Client: Here is my target, a bacterial transferase: MKKLIIYGTGLVAEVAEFYFSADTDYQISAFTNAAGFITQEQFNDKPVVPFENLEKAYSPDEYDIFIALGYTKTNQVRQARYYEARKKGYTCATYISPRATYYETPVGDNCFILENNVIQPFVRIGNNVTLWSGNHIGHHSTIRDHCFISSHVVISGGCTIGENCFLGVNATLRDNIKLERFVVVGSGAIVMKDCEERTLVKPAASTQTIVNRDLI

And here is the starting minibinder, 65 residues long: SYFSLDDLNPEQRKRAEEYPEVYEETNAIMMQLFGNMAELLDPEGKAAQVEVFMEFLEEIEEARQ

The predicted pose of the binder on its target:
Amino acid sequence: MKKLIIYGTGLVAEVAEFYFSADTDYQISAFTNAAGFITQEQFNDKPVVPFENLEKAYSPDEYDIFIALGYTKTNQVRQARYYEARKKGYTCATYISPRATYYETPVGDNCFILENNVIQPFVRIGNNVTLWSGNHIGHHSTIRDHCFISSHVVISGGCTIGENCFLGVNATLRDNIKLERFVVVGSGAIVMKDCEERTLVKPAASTQTIVNRDLI
Amino acid sequence: SYFSLDDLNPEQRKRAEEYPEVYEETNAIMMQLFGNMAELLDPEGKAAQVEVFMEFLEEIEEARQ
């Protein structure tokens, strides 16, 4: 039975504990944060220990780690802690839901791939990539390191998603789109052209009208 | 809203209140972009989010001088 430490004490960490416990042979032994961010001694009935000297109490030889942080600063907060954990000698665990459609294509470490993702053949997924529930990752697409793909995102075939991108809920990329690094695609946005580094793709908002009669 | 002025310390809040249109537009943009994927509140993530907002506010202050 492998032992796991989870970095984080927020909602992502709580969700990660659930999925790793339900679907893997990992035993979650503790949570960790930077010392200045620790506000409680326990989280979900497990100890919260300082990250700065984690390896003294939880050896990298005996424990793997998972960095359970969100998308802040285009994933750079999670990215920094991911690299620091690797520098301490930890293996960073990857979670892939048994309820994803997945054909054993390459996936890096510290990935978090939830249920109902469809990952078609010849897809490549880098390190530290989060796929929340229910995305379509089209054949021959590449998702580079440190991306966060929300839910119900459609990435059509042959796309390349650069490092540190964020794709919002229900975003859609047509075939053969290239996103450079640090691109933010807003929720519900439709991407029809390649995006340069640090492009923001704003979604169109729907309009609303109050009606005072039955329409059908 | 995406984040509250109550998430800022008193000095940060005072500066934000001098430019209320920046705070309002930032929140509107964030809601439009991230919607239901709002930052899930680890204190470290929250601190980083405040840092990003304060950097943007500083840029606006400099541009108006």

What does the site look like?

Consultant: It is mostly loops. Binder Q32, L33 and F34, in helix 2, lie against target P203, L200 and F166 respectively. In helix 3, binder M37 meets target Y71 and F148, while in helix 4, binder E44 and E51 form salt bridges with target R81 and K73. All structures and outcomes here are computed predictions, with nothing measured in a lab.

Client: What does E39I+A47E do?

Consultant: Predicted affinity stays about level. In helix 3, I39 gains a contact with target L11, while E47 rests on target F37 as alanine did. Binder L33 and A38 lose backbone hydrogen bonds and Q32 gains one, so gains and losses may cancel. The starting design remains the parent, the one that new swaps build on.

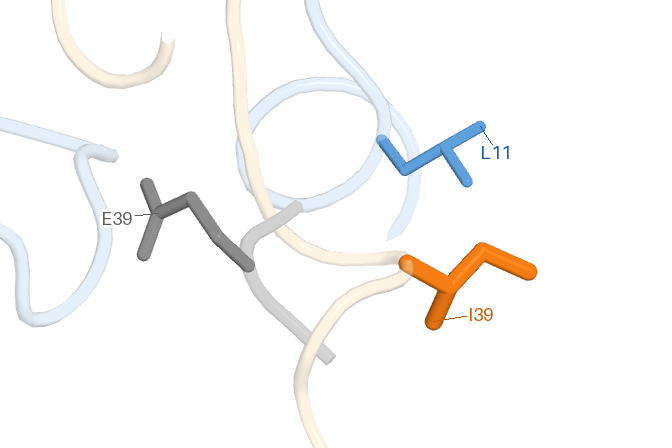
E39I beside target L11, with the old binder laid onto the new pose; close-ups show old side chains in gray, new ones in orange and target residues in blue. Here and below, any dashes link polar atoms that lie close in one sampled model; the text counts only contacts that most of the models share.

Client: And G45D?

Consultant: Predicted affinity increases, and this becomes the parent. The glycine in helix 4 only grazed target T72. Aspartate hydrogen-bonds to T72 and to the backbone of target G70, and nearby binder D42 gains bonds to target G10 and N33. A short carboxylate seems well suited to the polar groups of this target loop.

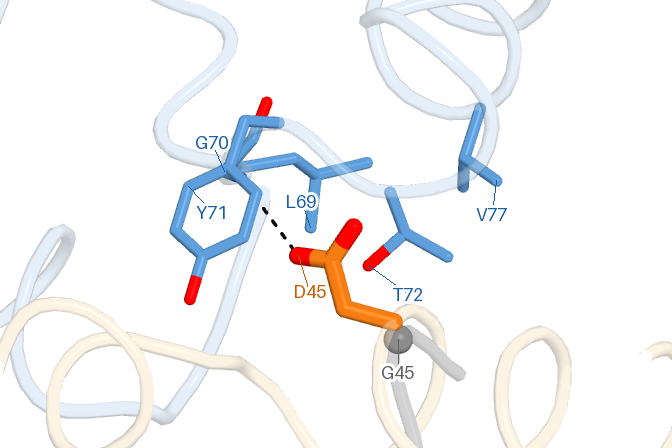
G45D with target G70, Y71 and T72.

Client: What about Q32H+F34W?

Consultant: That pair decreases predicted affinity and is dropped. Histidine still touches target P203 but lacks glutamine's hydrogen bond to its backbone. Tryptophan keeps target Y71 and F166 but loses V184, so the bigger ring may fit less neatly. Either swap could be responsible.

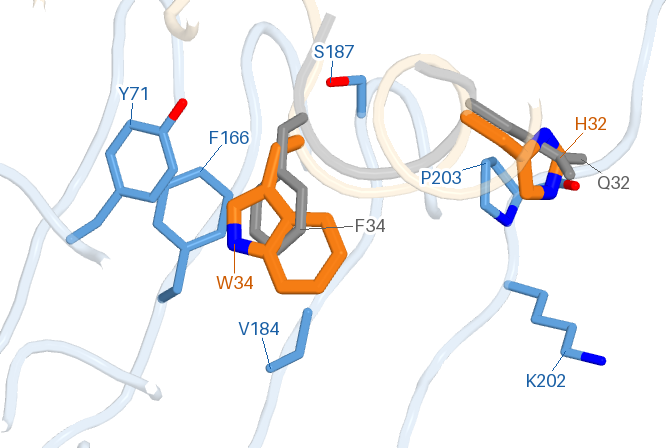
Q32H+F34W with target Y71, F166, V184 and P203.

Client: How does L33F+G35T+E39N fare?

Consultant: Predicted affinity decreases sharply, so the parent stays. Its L33 sits against target G186 and L200, while its G35 and E39 hardly reach the target. The new design cannot be placed reliably, leaving no contacts to compare. Phenylalanine might crowd the site, or the binder's loop might need glycine's flexibility, but these are guesses.

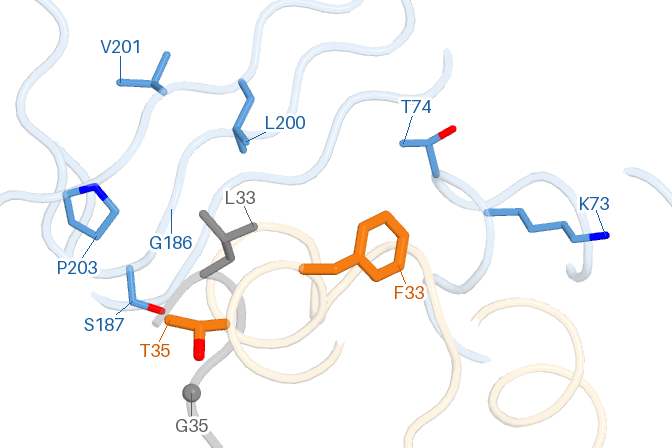
L33F+G35T laid onto the parent's pose, near target G186, S187 and L200.

Client: And L33I+P43A?

Consultant: This design increases predicted affinity, and both swaps carry forward. Like leucine, I33 touches target L200 and makes backbone hydrogen bonds with target S187. At the start of helix 4, proline brushed target T9, G10 and F37, whereas alanine brushes only F37. Binder L40 gains target V12, but binder D42 loses hydrogen bonds, so the contacts give no clear explanation.

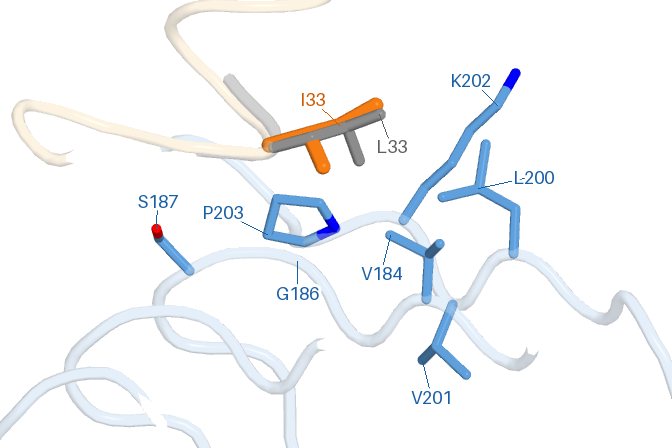
L33I with target G186, S187 and L200.

Client: What happens with Q49G+V52D?

Consultant: Predicted affinity increases, giving a new parent. Valine merely leaned on target K73, while D52 keeps that contact and adds a salt bridge. Binder position 49, also in helix 4, skims target T72 before and after. The charge pairing is the likelier cause, though neither swap appears alone.

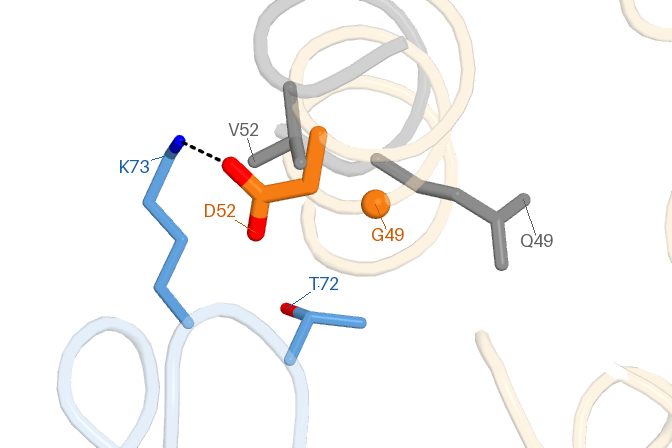
Q49G+V52D beside target T72 and K73.

Client: How about E21D+L40W?

Consultant: There is no real change in predicted affinity, and the parent is kept. Binder position 21, in helix 2, has no lasting target contact with either acid. In helix 3, L40 lay against target W132, and W40 lies against target L11 instead, perhaps an even trade of hydrophobic contacts.

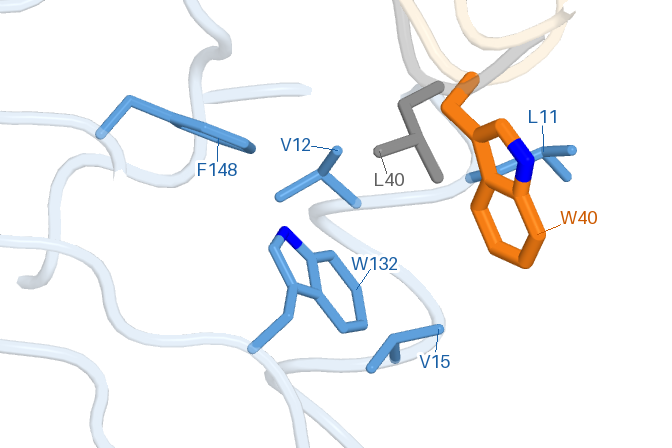
L40W with target L11, V12 and W132.

Client: What does M31Q+E39G give?

Consultant: A large decrease in predicted affinity, so neither swap stays. Binder position 31 remains off the interface, and 39 only skirts target L11 either way. Elsewhere, binder Y2, F34 and L41 lose interactions with target Y71, V184 and T72 respectively. The effect may be indirect: glycine can loosen a helix, and methionine may support the binder's own fold.

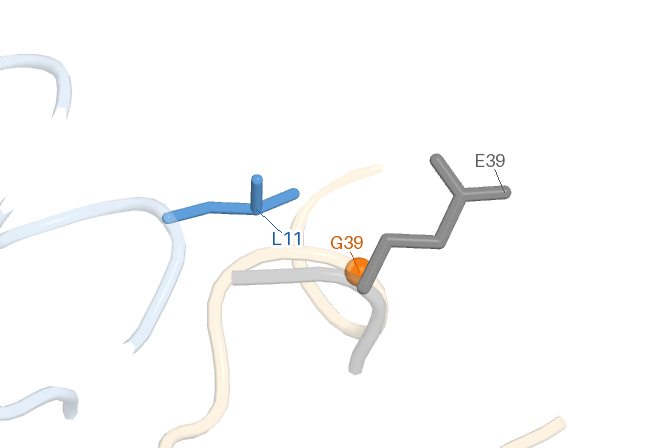
E39G near target L11.

Client: And Q32I+L41E?

Consultant: Predicted affinity decreases steeply, and the design is set aside. I32 touches target P203, but its side chain cannot hydrogen-bond. L41, in the loop after helix 3, nestled against target Y71 and T72, and glutamate replaces that packing with a hydrogen bond to T72. Both losses plausibly matter.

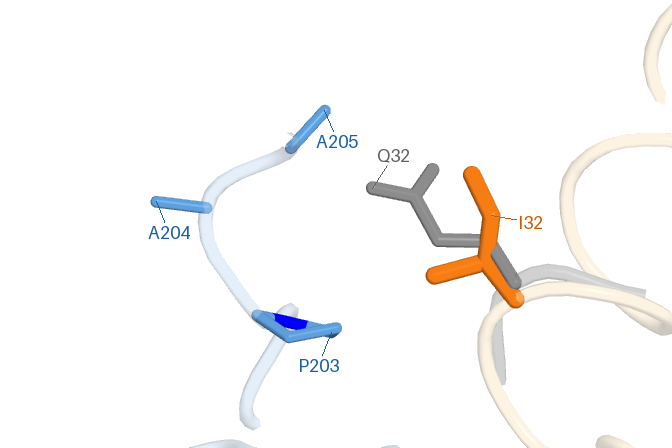
Q32I with target P203, A204 and A205.

Client: What about Q32L+L41I?

Consultant: Here too predicted affinity decreases greatly, and the parent stands. L32 gives up the bond to target P203, gaining contact with target A205 and a backbone bond with target S187. I41 holds target Y71 but loses T72. Shape may therefore count at 41 as well as hydrophobicity, although losing Q32 could explain the result.

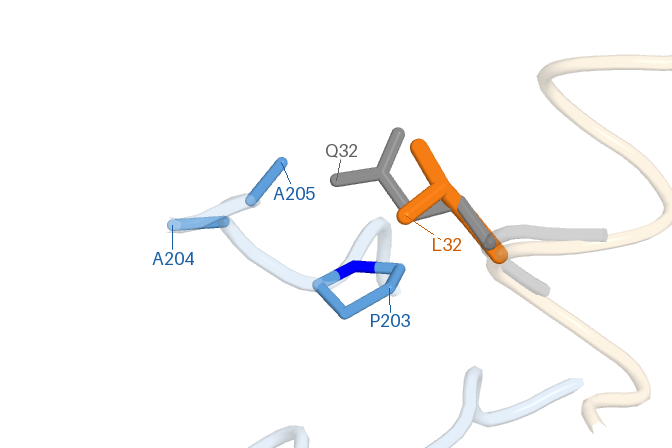
Q32L with target P203, A204 and A205.

Client: How does A38R+L41F+E51S do?

Consultant: It strongly decreases predicted affinity and is discarded. In helix 3, R38 loses alanine's backbone hydrogen bond to target Y71, and S51 loses glutamate's salt bridge with target K73. F41 retains both of leucine's partners, so the lost polar contacts are natural suspects, but the three effects cannot be separated.

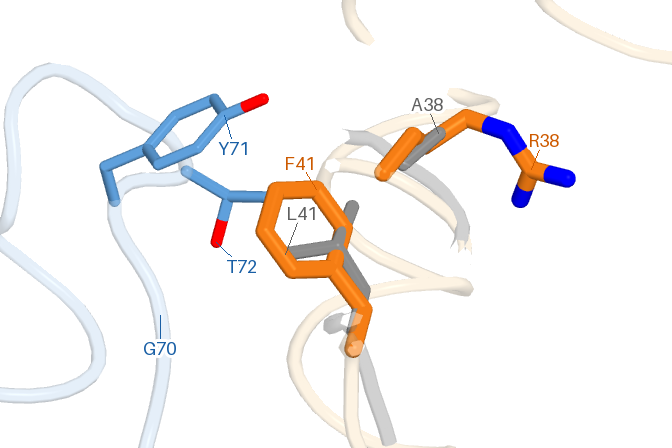
A38R+L41F with target G70, Y71 and T72.

Client: And E24K?

Consultant: Predicted affinity is essentially unchanged, as is the parent. Neither side chain at this helix 2 position makes a stable target contact, which probably explains why reversing the charge matters so little.

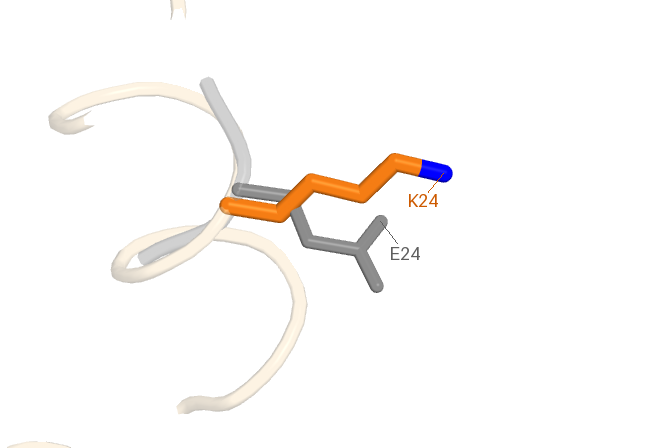
E24K, with no target residue close enough to draw.

Client: What comes of L40W+F56L+L57F?

Consultant: An increase in predicted affinity, and all three enter the parent. W40 again trades target W132 for L11. Binder positions 56 and 57 stay off the interface, yet on the same helix D52 gains a hydrogen bond to the backbone of target K73, and E55 gains a salt bridge with that lysine. Since L40W made little difference alongside E21D, the other two swaps may help by adjusting how helix 4 sits, possibly together with W40.

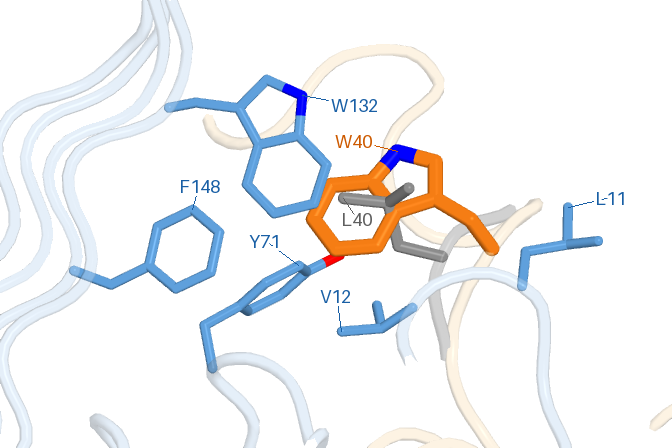
L40W with target L11, Y71, W132 and F148.

Client: What about L41K+E44K+E55T?

Consultant: Predicted affinity decreases heavily, and the swaps are dropped. No dependable pose emerges, so only the old contacts offer clues. Binder L41 lay against target Y71 and T72, binder E44 bonded to target Y7 and R81, and binder E55 paired with target K73. Removing two acids and adding two lysines probably sets positive charge against positive charge.

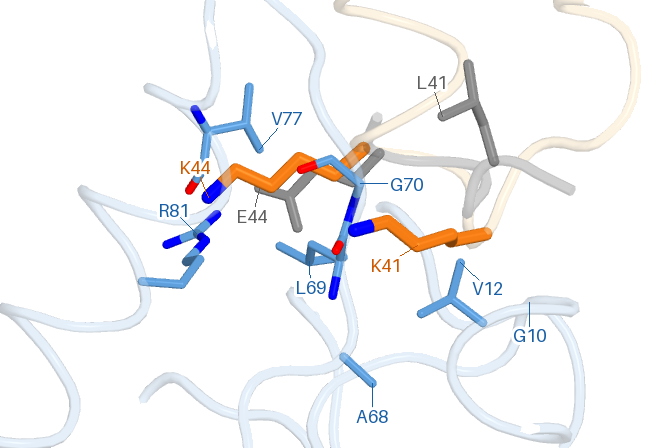
L41K+E44K laid onto the parent's pose, near target L69, V77 and R81.

Client: And D45E+E51G?

Consultant: The decrease in predicted affinity is large, so the parent is retained. The binder shifts, and E45 merely grazes target K73, losing aspartate's network with target L69, G70 and T72. G51 loses the salt bridge to target K73, and binder D52 and E55 each lose a bond there too. Glutamate may be too long at 45, but a helix weakened by G51 could also contribute.

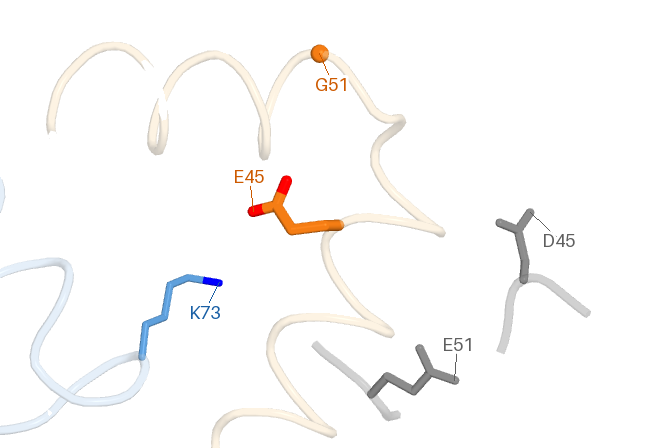
D45E+E51G near target K73, with the old binder laid onto the new pose.

Client: How does E24R+G49D turn out?

Consultant: Predicted affinity decreases markedly, and neither swap is kept. The binder's placement is too uncertain to read contacts. In the parent, E24 is off the interface and G49 just reaches target T72. Because lysine was tolerated at 24, suspicion falls on D49, which might repel the binder's neighbouring D45 and D52.

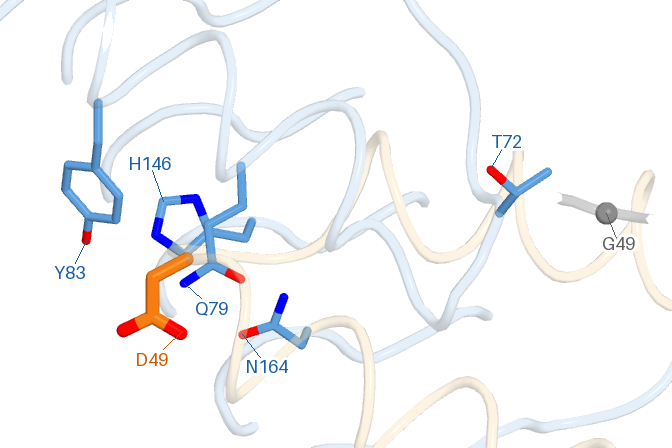
G49D laid onto the parent's pose, with target T72, Q79 and Y83.

Client: Which design is best overall?

Consultant: The one carrying L33I+L40W+P43A+G45D+Q49G+V52D+F56L+L57F. Its predicted affinity is far above the start's, and its interface is modelled with confidence. Its sequence is: SYFSLDDLNPEQRKRAEEYPEVYEETNAIMMQIFGNMAEWLDAEDKAAGVEDFMELFEEIEEARQ

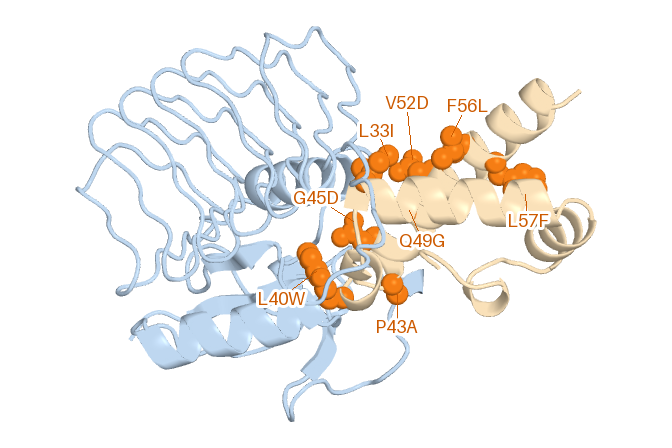
The final complex, with the target in pale blue, the binder in pale orange and side chains that differ from the start as orange spheres.

Client: So what does this target want from a binder?

Consultant: The predictions favor an acidic face on helix 4. The clearest case is a short aspartate at 45, bonding to target G70 and T72. Around it, binder E44 pairs with target R81, binder E51, D52 and E55 surround target K73, and D42 in the binder's preceding loop bonds to target T9, G10 and N33.

They also favor hydrophobic side chains along the rest of the site: binder I33 on target L200, F34 and M37 around target Y71, W40 on target L11, and L41 on target Y71 and T72. Glutamine at binder position 32 adds a hydrogen bond to the backbone of target P203.

They argue against removing those acids, putting lysines among them, replacing binder Q32 or L41, enlarging binder positions 33, 34 or 45, or placing aspartate at 49. Those warnings all come from combined swaps, so each is less certain than the predicted benefit of D45.